The target is the bacterial phosphocarrier protein HPr: MATIQTTIEIKEGDGLHARPASELAALAKTFKSDITLGFASKEANARSIISMLALGLKKGSVINLKADGEDSEEAIQEVIKFFENIH

The starting binder is a nanobody of 124 residues: QVQLQESGGGLVQTGGSLRLSCKASGRTSGTFDMAWSRQAPGKQREFVASIDLGSGDPYYSGSVKGRFTVSRDNAKETVYLQMNDLKPEDSAVYYCAAIQYIKGTTSPTPLVYWGRGTQVTVSS

Predicted starting complex, target first:
Amino acid sequence: MATIQTTIEIKEGDGLHARPASELAALAKTFKSDITLGFASKEANARSIISMLALGLKKGSVINLKADGEDSEEAIQEVIKFFENIH
Amino acid sequence: QVQLQESGGGLVQTGGSLRLSCKASGRTSGTFDMAWSRQAPGKQREFVASIDLGSGDPYYSGSVKGRFTVSRDNAKETVYLQMNDLKPEDSAVYYCAAIQYIKGTTSPTPLVYWGRGTQVTVSS
């Protein structure tokens, strides 16, 4: 139903490598909304670890975060918190 | 260690179809995702499709969505990529990947394994 988009910058850590990608996938699976990460004209579904790894995100990457679904507001806020707490 | 063997590549005309297979062998327990990526000469490896082995949910890159279908046969420990309406831009070496957790740890780390790849060539 609702589509919410925002941008976030990865300020800490080594980006979205295998462990944080796995954690984000687990988080994404708790929501009904489809959560999409966009970077450098590529997109990844947050439920797909390999698609997220393929984005090549690093510290300093600015990504487009999109949530589309009935719980999209909660989903987007939880994903923002995830990236703010990434080590 | 898990070993991944891709097969089904070959030469096909534009508009044609191919089906790739990726058979997992060796230590396959703990595999929860499998995926396809591809690499054309002079380009970086790019994501094509993935599948959650538990739920069967598929995910696709925008460039292949609607043309490719990923599927699984857990009994055969095999994942497939059905490629329809092939274009010259789809020419690449296609690699299978598997993601496993190492059991017996309190903080499991996912490991990514890659196959050797299979060549797909789409002629004009």
């Amino acid at each position: 139903m609702a589509t919410i988009q925002t941008t976030i910058e990865i300020k800490e850590g080594d980006g979205l490598h295998a462990r944080p990608a796995s954690e984000l996938a687990a988080l994404a699976k708790t929501f009904k909304s489809d959560i999409t990460l966009g970077f450098a004209s590529k997109e990844a579904n947050a439920r797909s670890i390999i698609s997220m790894l393929a984005l090549g995100l690093k510290k300093g990457s600015v990504i487009n975060l999109k949530a589309d679904g009935e719980d999209s507001e909660e989903a987007i806020q939880e994903v923002i918190k995830f990236f703010e707490n990434i080590h | 260690q898990v070993q991944l063997q891709e097969s089904g590549g070959g030469l096909v005309q534009t508009g044609g179809s191919l089906r790739l297979s990726c058979k997992a062998s060796g230590r396959t327990s703990g595999t929860f995702d499998m995926a396809w990526s591809r690499q054309a000469p002079g380009k970086q490896r790019e994501f094509v499709a993935s599948i959650d082995l538990g739920s069967g949910d598929p995910y696709y890159s925008g460039s292949v969505k609607g043309r490719f279908t990923v599927s699984r046969d857990n009994a055969k420990e095999t994942v497939y990529l059905q490629m329809n309406d092939l274009k010259p831009e789809d020419s690449a070496v296609y690699y299978c990947a598997a993601i496993q957790y190492i059991k017996g740890t309190t903080s499991p780390t996912p490991l990514v394994y890659w196959g050797r790849g299979t060549q797909v060539t789409v002629s004009s």

The site on HPr comprises A18, R19, S22, K29, I49, I50, S51, L53 and A54 in helices, N45 in a strand, and R47 and S48 in a loop. Both chains are numbered sequentially, without antibody numbering conventions. Every structure and outcome described here is a computed prediction, and none has been tested in the laboratory.

In the starting complex, the nanobody's F32, A35, F47 and I99 gather around the target's hydrophobic I49 and I50. From CDR2, S50 hydrogen-bonds to target S48, D52 forms a salt bridge with K29, and Y59 lies along N45, R47 and S48. CDR3 reaches the helix bearing A18, R19 and S22. Each variant is built on and compared with the working design, the best so far, which is initially the starting nanobody.

The first variant is D33V+Y101S. The binder's D33, in CDR1, only grazes target I49, while Y101, in CDR3, hydrogen-bonds to target S22. Predicted affinity falls sharply, and the pair is discarded. No reliable binding arrangement emerges, so there are no new contacts to inspect, and the loss cannot be assigned to either change.

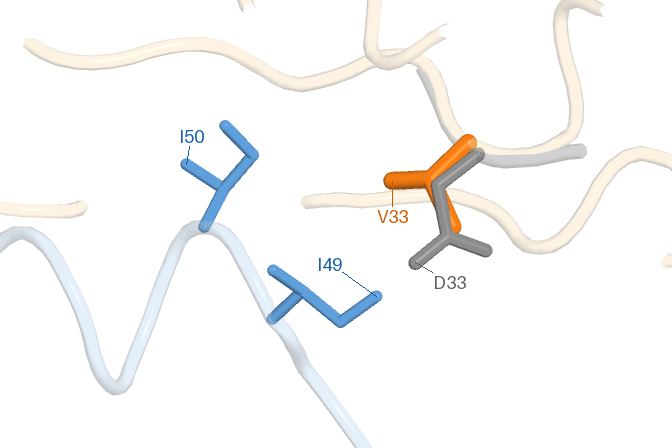
D33V near target I49 and I50, with the old side chain in gray, the new one in orange and target residues in blue. Each close-up shows one of several predicted models, with close polar atoms joined by dashes; some don't hold up in repeat predictions, and the text doesn't count them.

P110N replaces a CDR3 proline that rests against target A18, R19 and S22. The change is predicted to be very harmful, leaving the placement of the nanobody uncertain. Proline offers a compact nonpolar surface and restricts the backbone, so a flexible, polar asparagine may sacrifice both the packing and the shape of the loop.

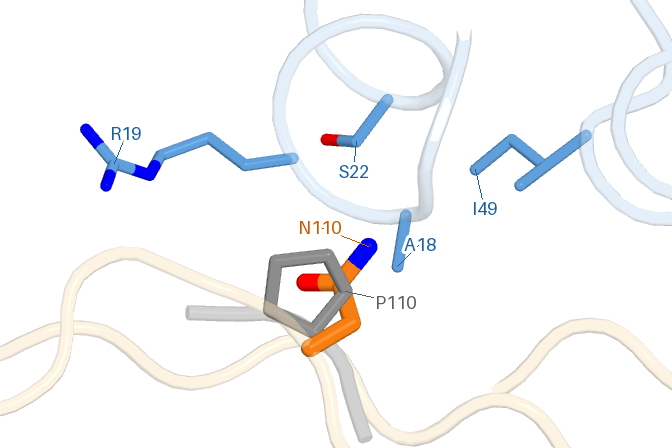
P110N laid onto the earlier design's pose, with target A18, R19, S22 and I49.

S50H puts an imidazole ring in place of the small CDR2 serine that hydrogen-bonds to target S48. This is predicted to impair binding, and serine stays. The histidine keeps a hydrogen bond to S48 and also packs against it, but target I49 loses its contact with the binder's I99 and meets Y101 instead. The larger ring probably disturbs the fit around the neighboring isoleucines.

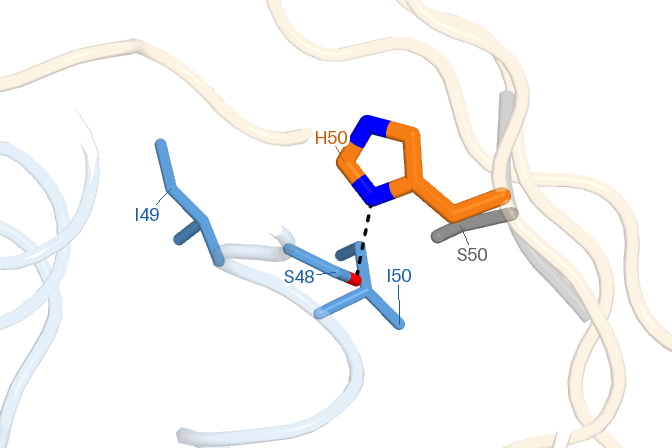
S50H with target S48, I49 and I50.

Y101H exchanges the CDR3 tyrosine that hydrogen-bonds to target S22 for a smaller aromatic residue. Predicted affinity rises, and H101 enters the working design. The histidine makes no persistent contact with HPr, so the contacts do not explain the gain. They do suggest that the tyrosine's hydrogen bond is dispensable.

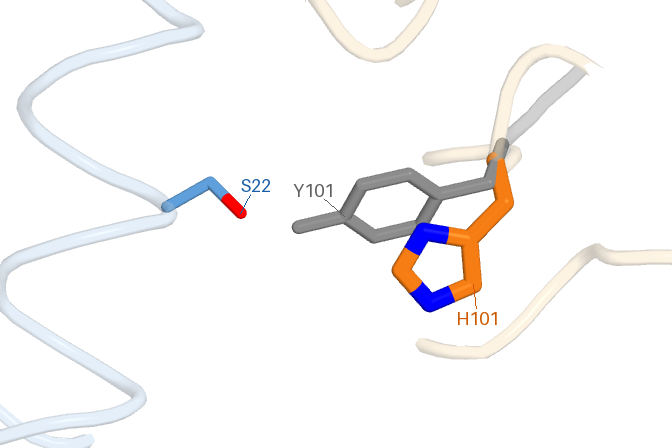
Y101H with target S22.

D33E+T105G lengthens the CDR1 aspartate at the edge of target I49 and removes the side chain of a CDR3 threonine that has no stable contact with HPr. Predicted binding is essentially unchanged, and the pair is not kept. G105 stays out of contact, but E33 now packs against target S48, I49 and I50, hydrogen-bonding to S48 and to the backbone of both isoleucines. Either these interactions add little by themselves or the glycine offsets them.

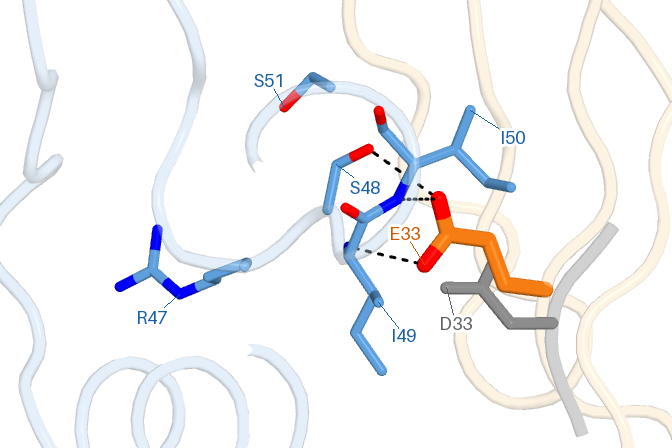
D33E with target R47, S48, I49, I50 and S51.

K103L substitutes leucine for a CDR3 lysine that makes no lasting contact with the target. On this working design, the change is predicted to impair binding severely, and it is dropped. The complex has no dependable arrangement. No lost contact of the lysine accounts for this, although an indirect effect on the loop is possible.

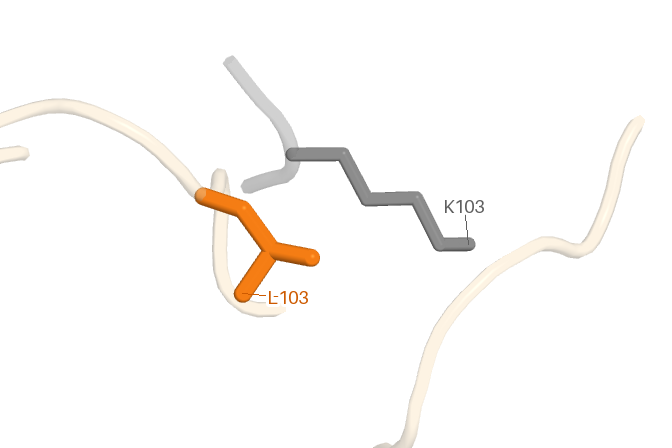
K103L, with no target residue close enough to be drawn.

S50P+Y59L alters both the CDR2 serine bonded to target S48 and the tyrosine lying on N45, R47 and S48. A large loss of affinity is predicted, with no well-defined complex, and both original residues remain. Proline lacks the serine's hydroxyl and could distort the strand, while leucine offers less surface than tyrosine. Either might contribute.

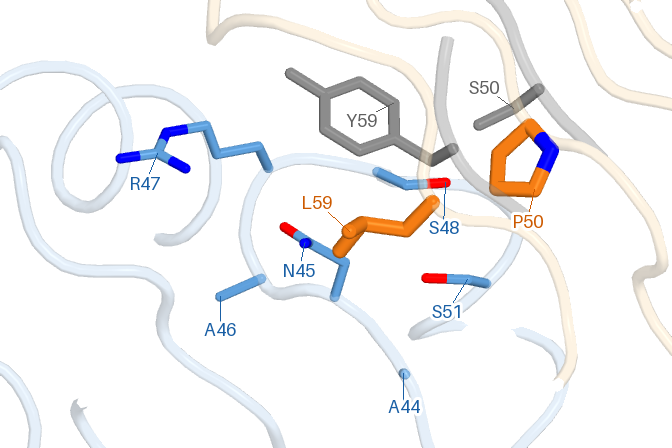
Y59L+S50P laid onto the earlier design's pose, with target A44, N45, A46, R47, S48 and S51.

Y59T+T109S shortens the same tyrosine, along with a CDR3 threonine that packs against target R19. The pair is predicted to be strongly harmful and is set aside. Again the nanobody cannot be placed with any certainty. Trimming side chains at two separate parts of the site may remove too much packing, though their shares are unknown.

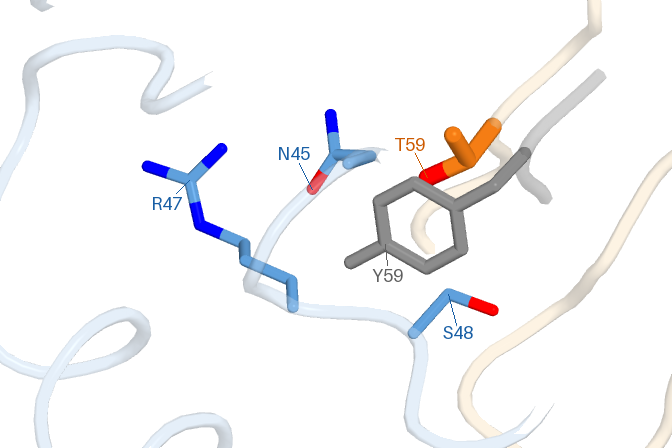
Y59T with target N45, R47 and S48.

D33E+L111K combines glutamate in place of the aspartate that brushes target I49 with lysine in place of a CDR3 leucine that has no regular contact with HPr. The variant is predicted to improve binding, and both changes join H101 in the working design. E33 again packs on target S48, I49 and I50 and hydrogen-bonds to S48 and the isoleucine backbone, while K111 makes no stable contact.

The start of a helix exposes backbone NH groups that suit a carboxylate, and glutamate plausibly reaches them where the shorter aspartate cannot. However, the same contacts brought no predicted gain alongside T105G, so the credit belongs to the pair.

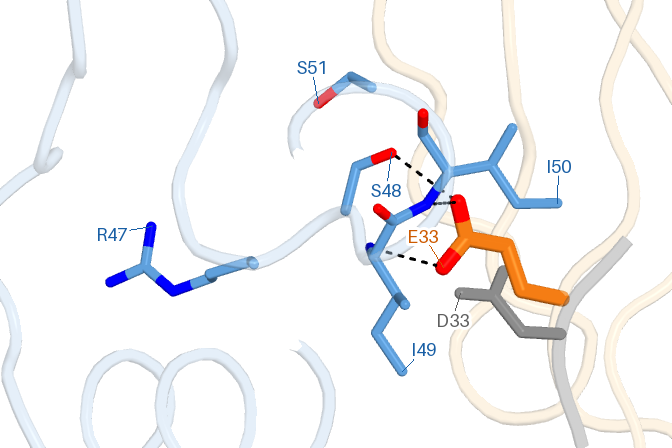
D33E with target R47, S48, I49, I50 and S51.

E33T+I99P replaces that glutamate, with its hydrogen bonds around target S48, I49 and I50, and the CDR3 isoleucine that packs on I49 and I50. Predicted affinity drops steeply, and neither change is retained. No trustworthy pose is obtained. Threonine is probably too short to reproduce the glutamate's bonds, and proline may bend the base of CDR3, but the two effects cannot be separated.

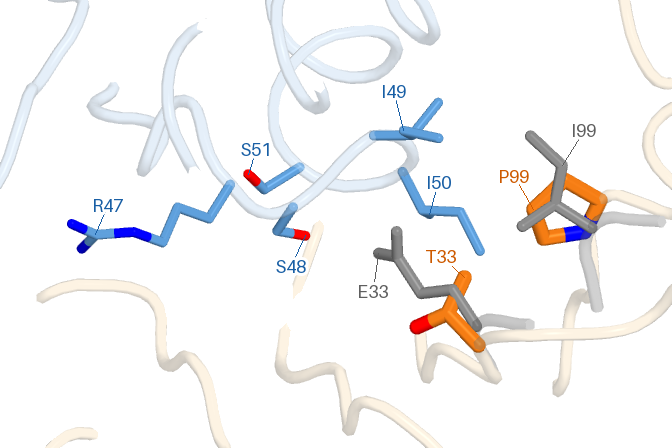
E33T+I99P laid onto the earlier design's pose, with target R47, S48, I49, I50 and S51.

D52G+T109I changes the CDR2 aspartate paired with target K29 and the CDR3 threonine resting on R19. Together they are predicted to impair binding greatly, so the working design stands. Neither G52 nor I109 maintains contact with HPr. Glycine cannot form the salt bridge, and isoleucine does not take over the threonine's packing despite its greater size. Either loss, or both, may be responsible.

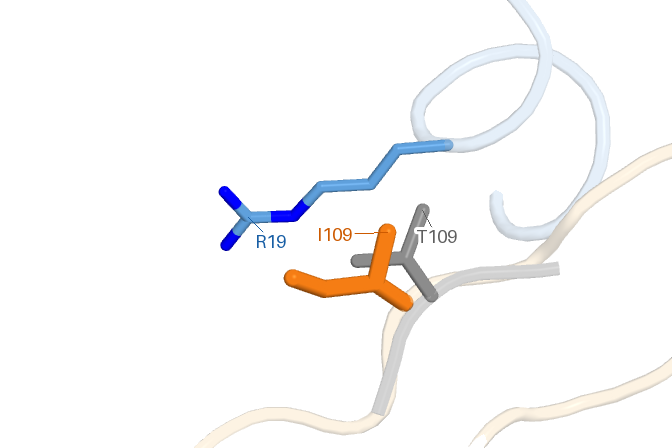
T109I with target R19.

Y59L is now tested alone, replacing the tyrosine that covers target N45, R47 and S48. Predicted affinity falls, and tyrosine is retained. Leucine touches the same residues, and elsewhere the binder's Q44 gains a hydrogen bond to target K42 while its A97 meets I50. A broad aromatic ring probably fits this shallow, polar stretch better than a branched aliphatic group, consistent with the poor predictions for both earlier pairs that removed it.

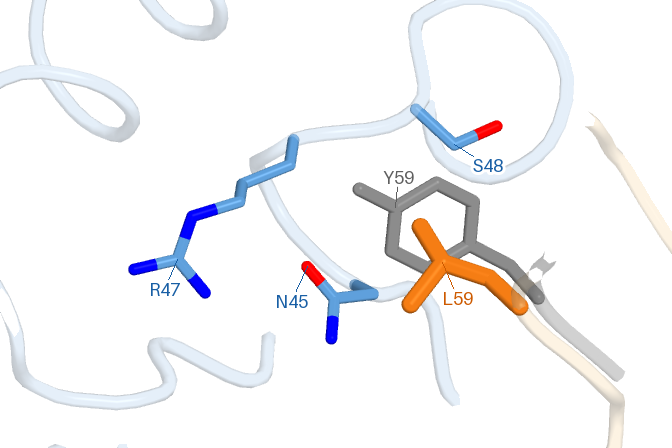
Y59L with target N45, R47 and S48.

E33P+I99G returns to the glutamate bonded around target S48, I49 and I50 and the isoleucine packed against I49 and I50. The combination is predicted to be highly damaging to binding and is rejected. It yields no credible pose. Proline has no carboxylate and glycine no side chain, so polar and hydrophobic interactions with the same patch are presumably lost together.

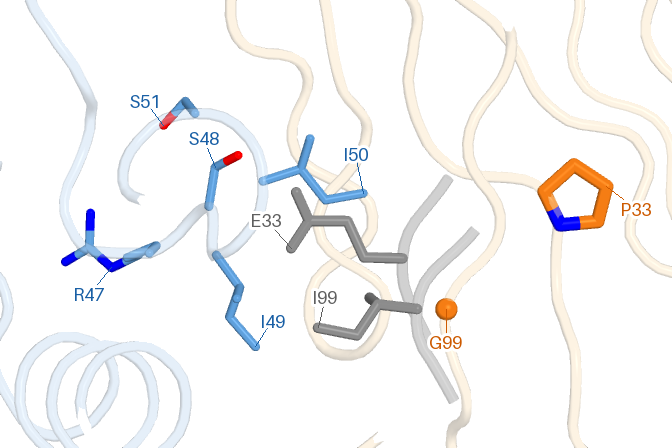
E33P+I99G laid onto the earlier design's pose, with target R47, S48, I49, I50 and S51.

D57R reverses the charge of a CDR2 residue that has no consistent contact with HPr. The change is predicted to be harmless but no help, and it is not adopted. R57 forms a salt bridge with target D34 while also approaching the positive R47. The attraction and repulsion may roughly cancel.

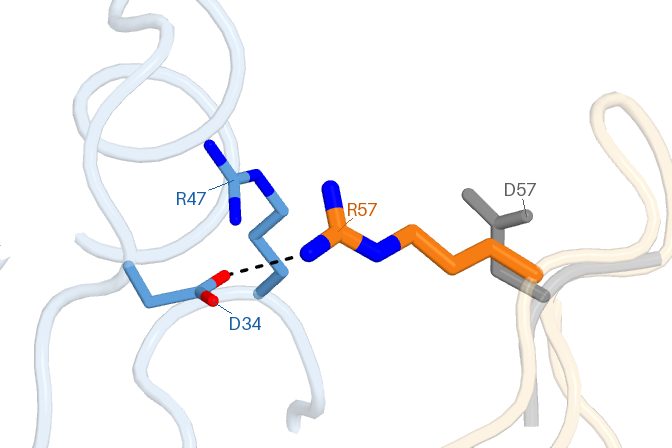
D57R with target D34 and R47.

I99L moves the branch point of the CDR3 side chain that packs on target I49 and I50. This is predicted to impair binding, and it is not carried forward. Leucine still touches both isoleucines, and the binder's G62 gains a backbone hydrogen bond to target E43. However, the binder's F47 loses contact with I50, and its P110 with S22. The altered shape seems to shift the nanobody at the expense of packing elsewhere.

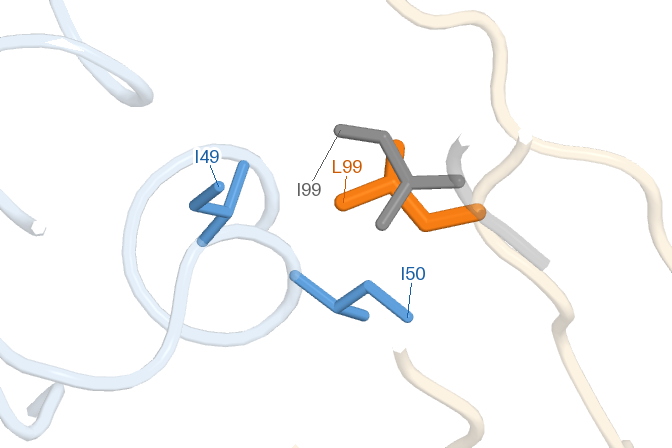
I99L with target I49 and I50.

I99V+T106G shortens the same isoleucine, which lies against target I49 and I50, and strips the side chain from a CDR3 threonine with no sustained target contact. The pair is predicted to be helpful and becomes part of the working design. V99 packs only on I50, which now also meets the binder's A97 and V112, while G106 stays out of contact. Unlike leucine, valine keeps isoleucine's branching at the beta carbon, and its smaller size may let I50 settle more closely. The glycine could also contribute through loop flexibility.

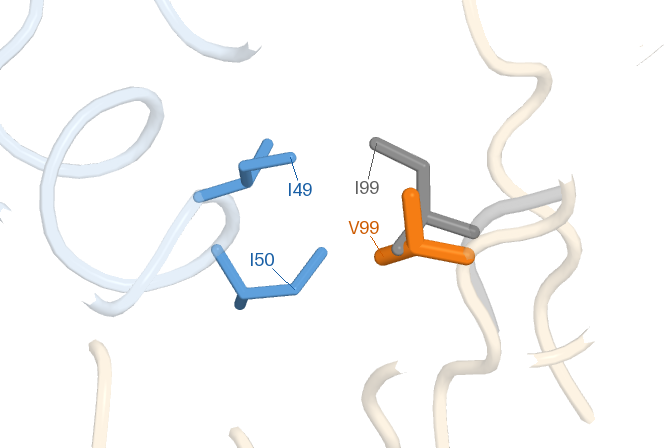
I99V with target I49 and I50.

K103L is tried on this updated design, where the lysine still has no stable contact with HPr. Predicted affinity hardly moves, and lysine is kept. The leucine makes no persistent contact either. Its severe predicted effect earlier therefore appears to depend on the surrounding sequence, or on how securely that earlier complex was modelled.

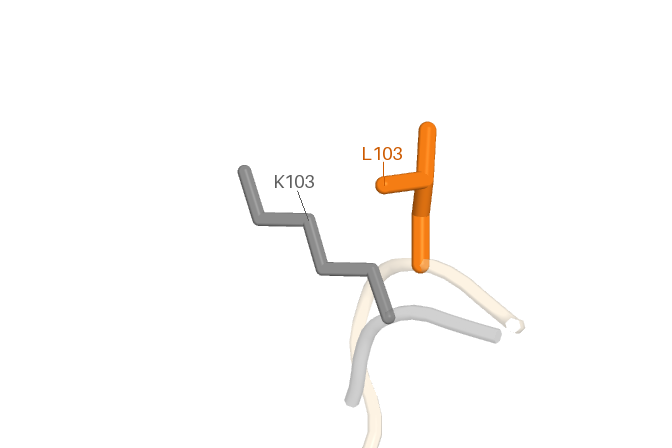
K103L, with no target residue near enough to be drawn.

The best design overall carries D33E+I99V+Y101H+T106G+L111K. Its predicted binding is far better than that of the starting nanobody, and its interface is modelled with confidence. Its sequence is: QVQLQESGGGLVQTGGSLRLSCKASGRTSGTFEMAWSRQAPGKQREFVASIDLGSGDPYYSGSVKGRFTVSRDNAKETVYLQMNDLKPEDSAVYYCAAVQHIKGTGSPTPKVYWGRGTQVTVSS

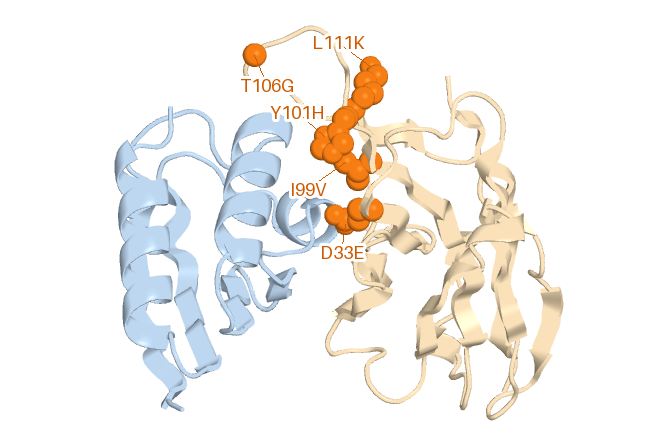
The whole final complex, with HPr in pale blue, the nanobody in pale orange and the side chains that differ from the start as orange spheres.

The predictions favor a binder organized around HPr's S48, I49 and I50. Target I50 is best served by a close-fitting hydrophobic pocket, here made of the binder's A35, F47, A97, V99 and V112, while F32 covers I49. Position 99 suits a beta-branched residue, valine in the best design, rather than leucine. Polar groups complete this center: a small serine at 50 bonds to target S48, and a glutamate at 33 reaches both S48 and the isoleucine backbone, although its benefit is never isolated.

Around the center, the predictions favor an aromatic tyrosine at 59 against target N45, R47 and S48, and proline at 110 against the helix bearing S22. They also support keeping the acidic D52 opposite K29 and T109 beside A18 and R19, though these are tested only in pairs. Histidine is preferred to tyrosine at 101, despite its lack of steady contact. The changes to avoid are added bulk at 50, a smaller side chain at 59, loss of the proline at 110, and combinations that put proline or glycine into the central contacts. An extra hydrogen bond or salt bridge does not by itself raise predicted affinity, particularly when it disturbs existing packing or brings like charges together.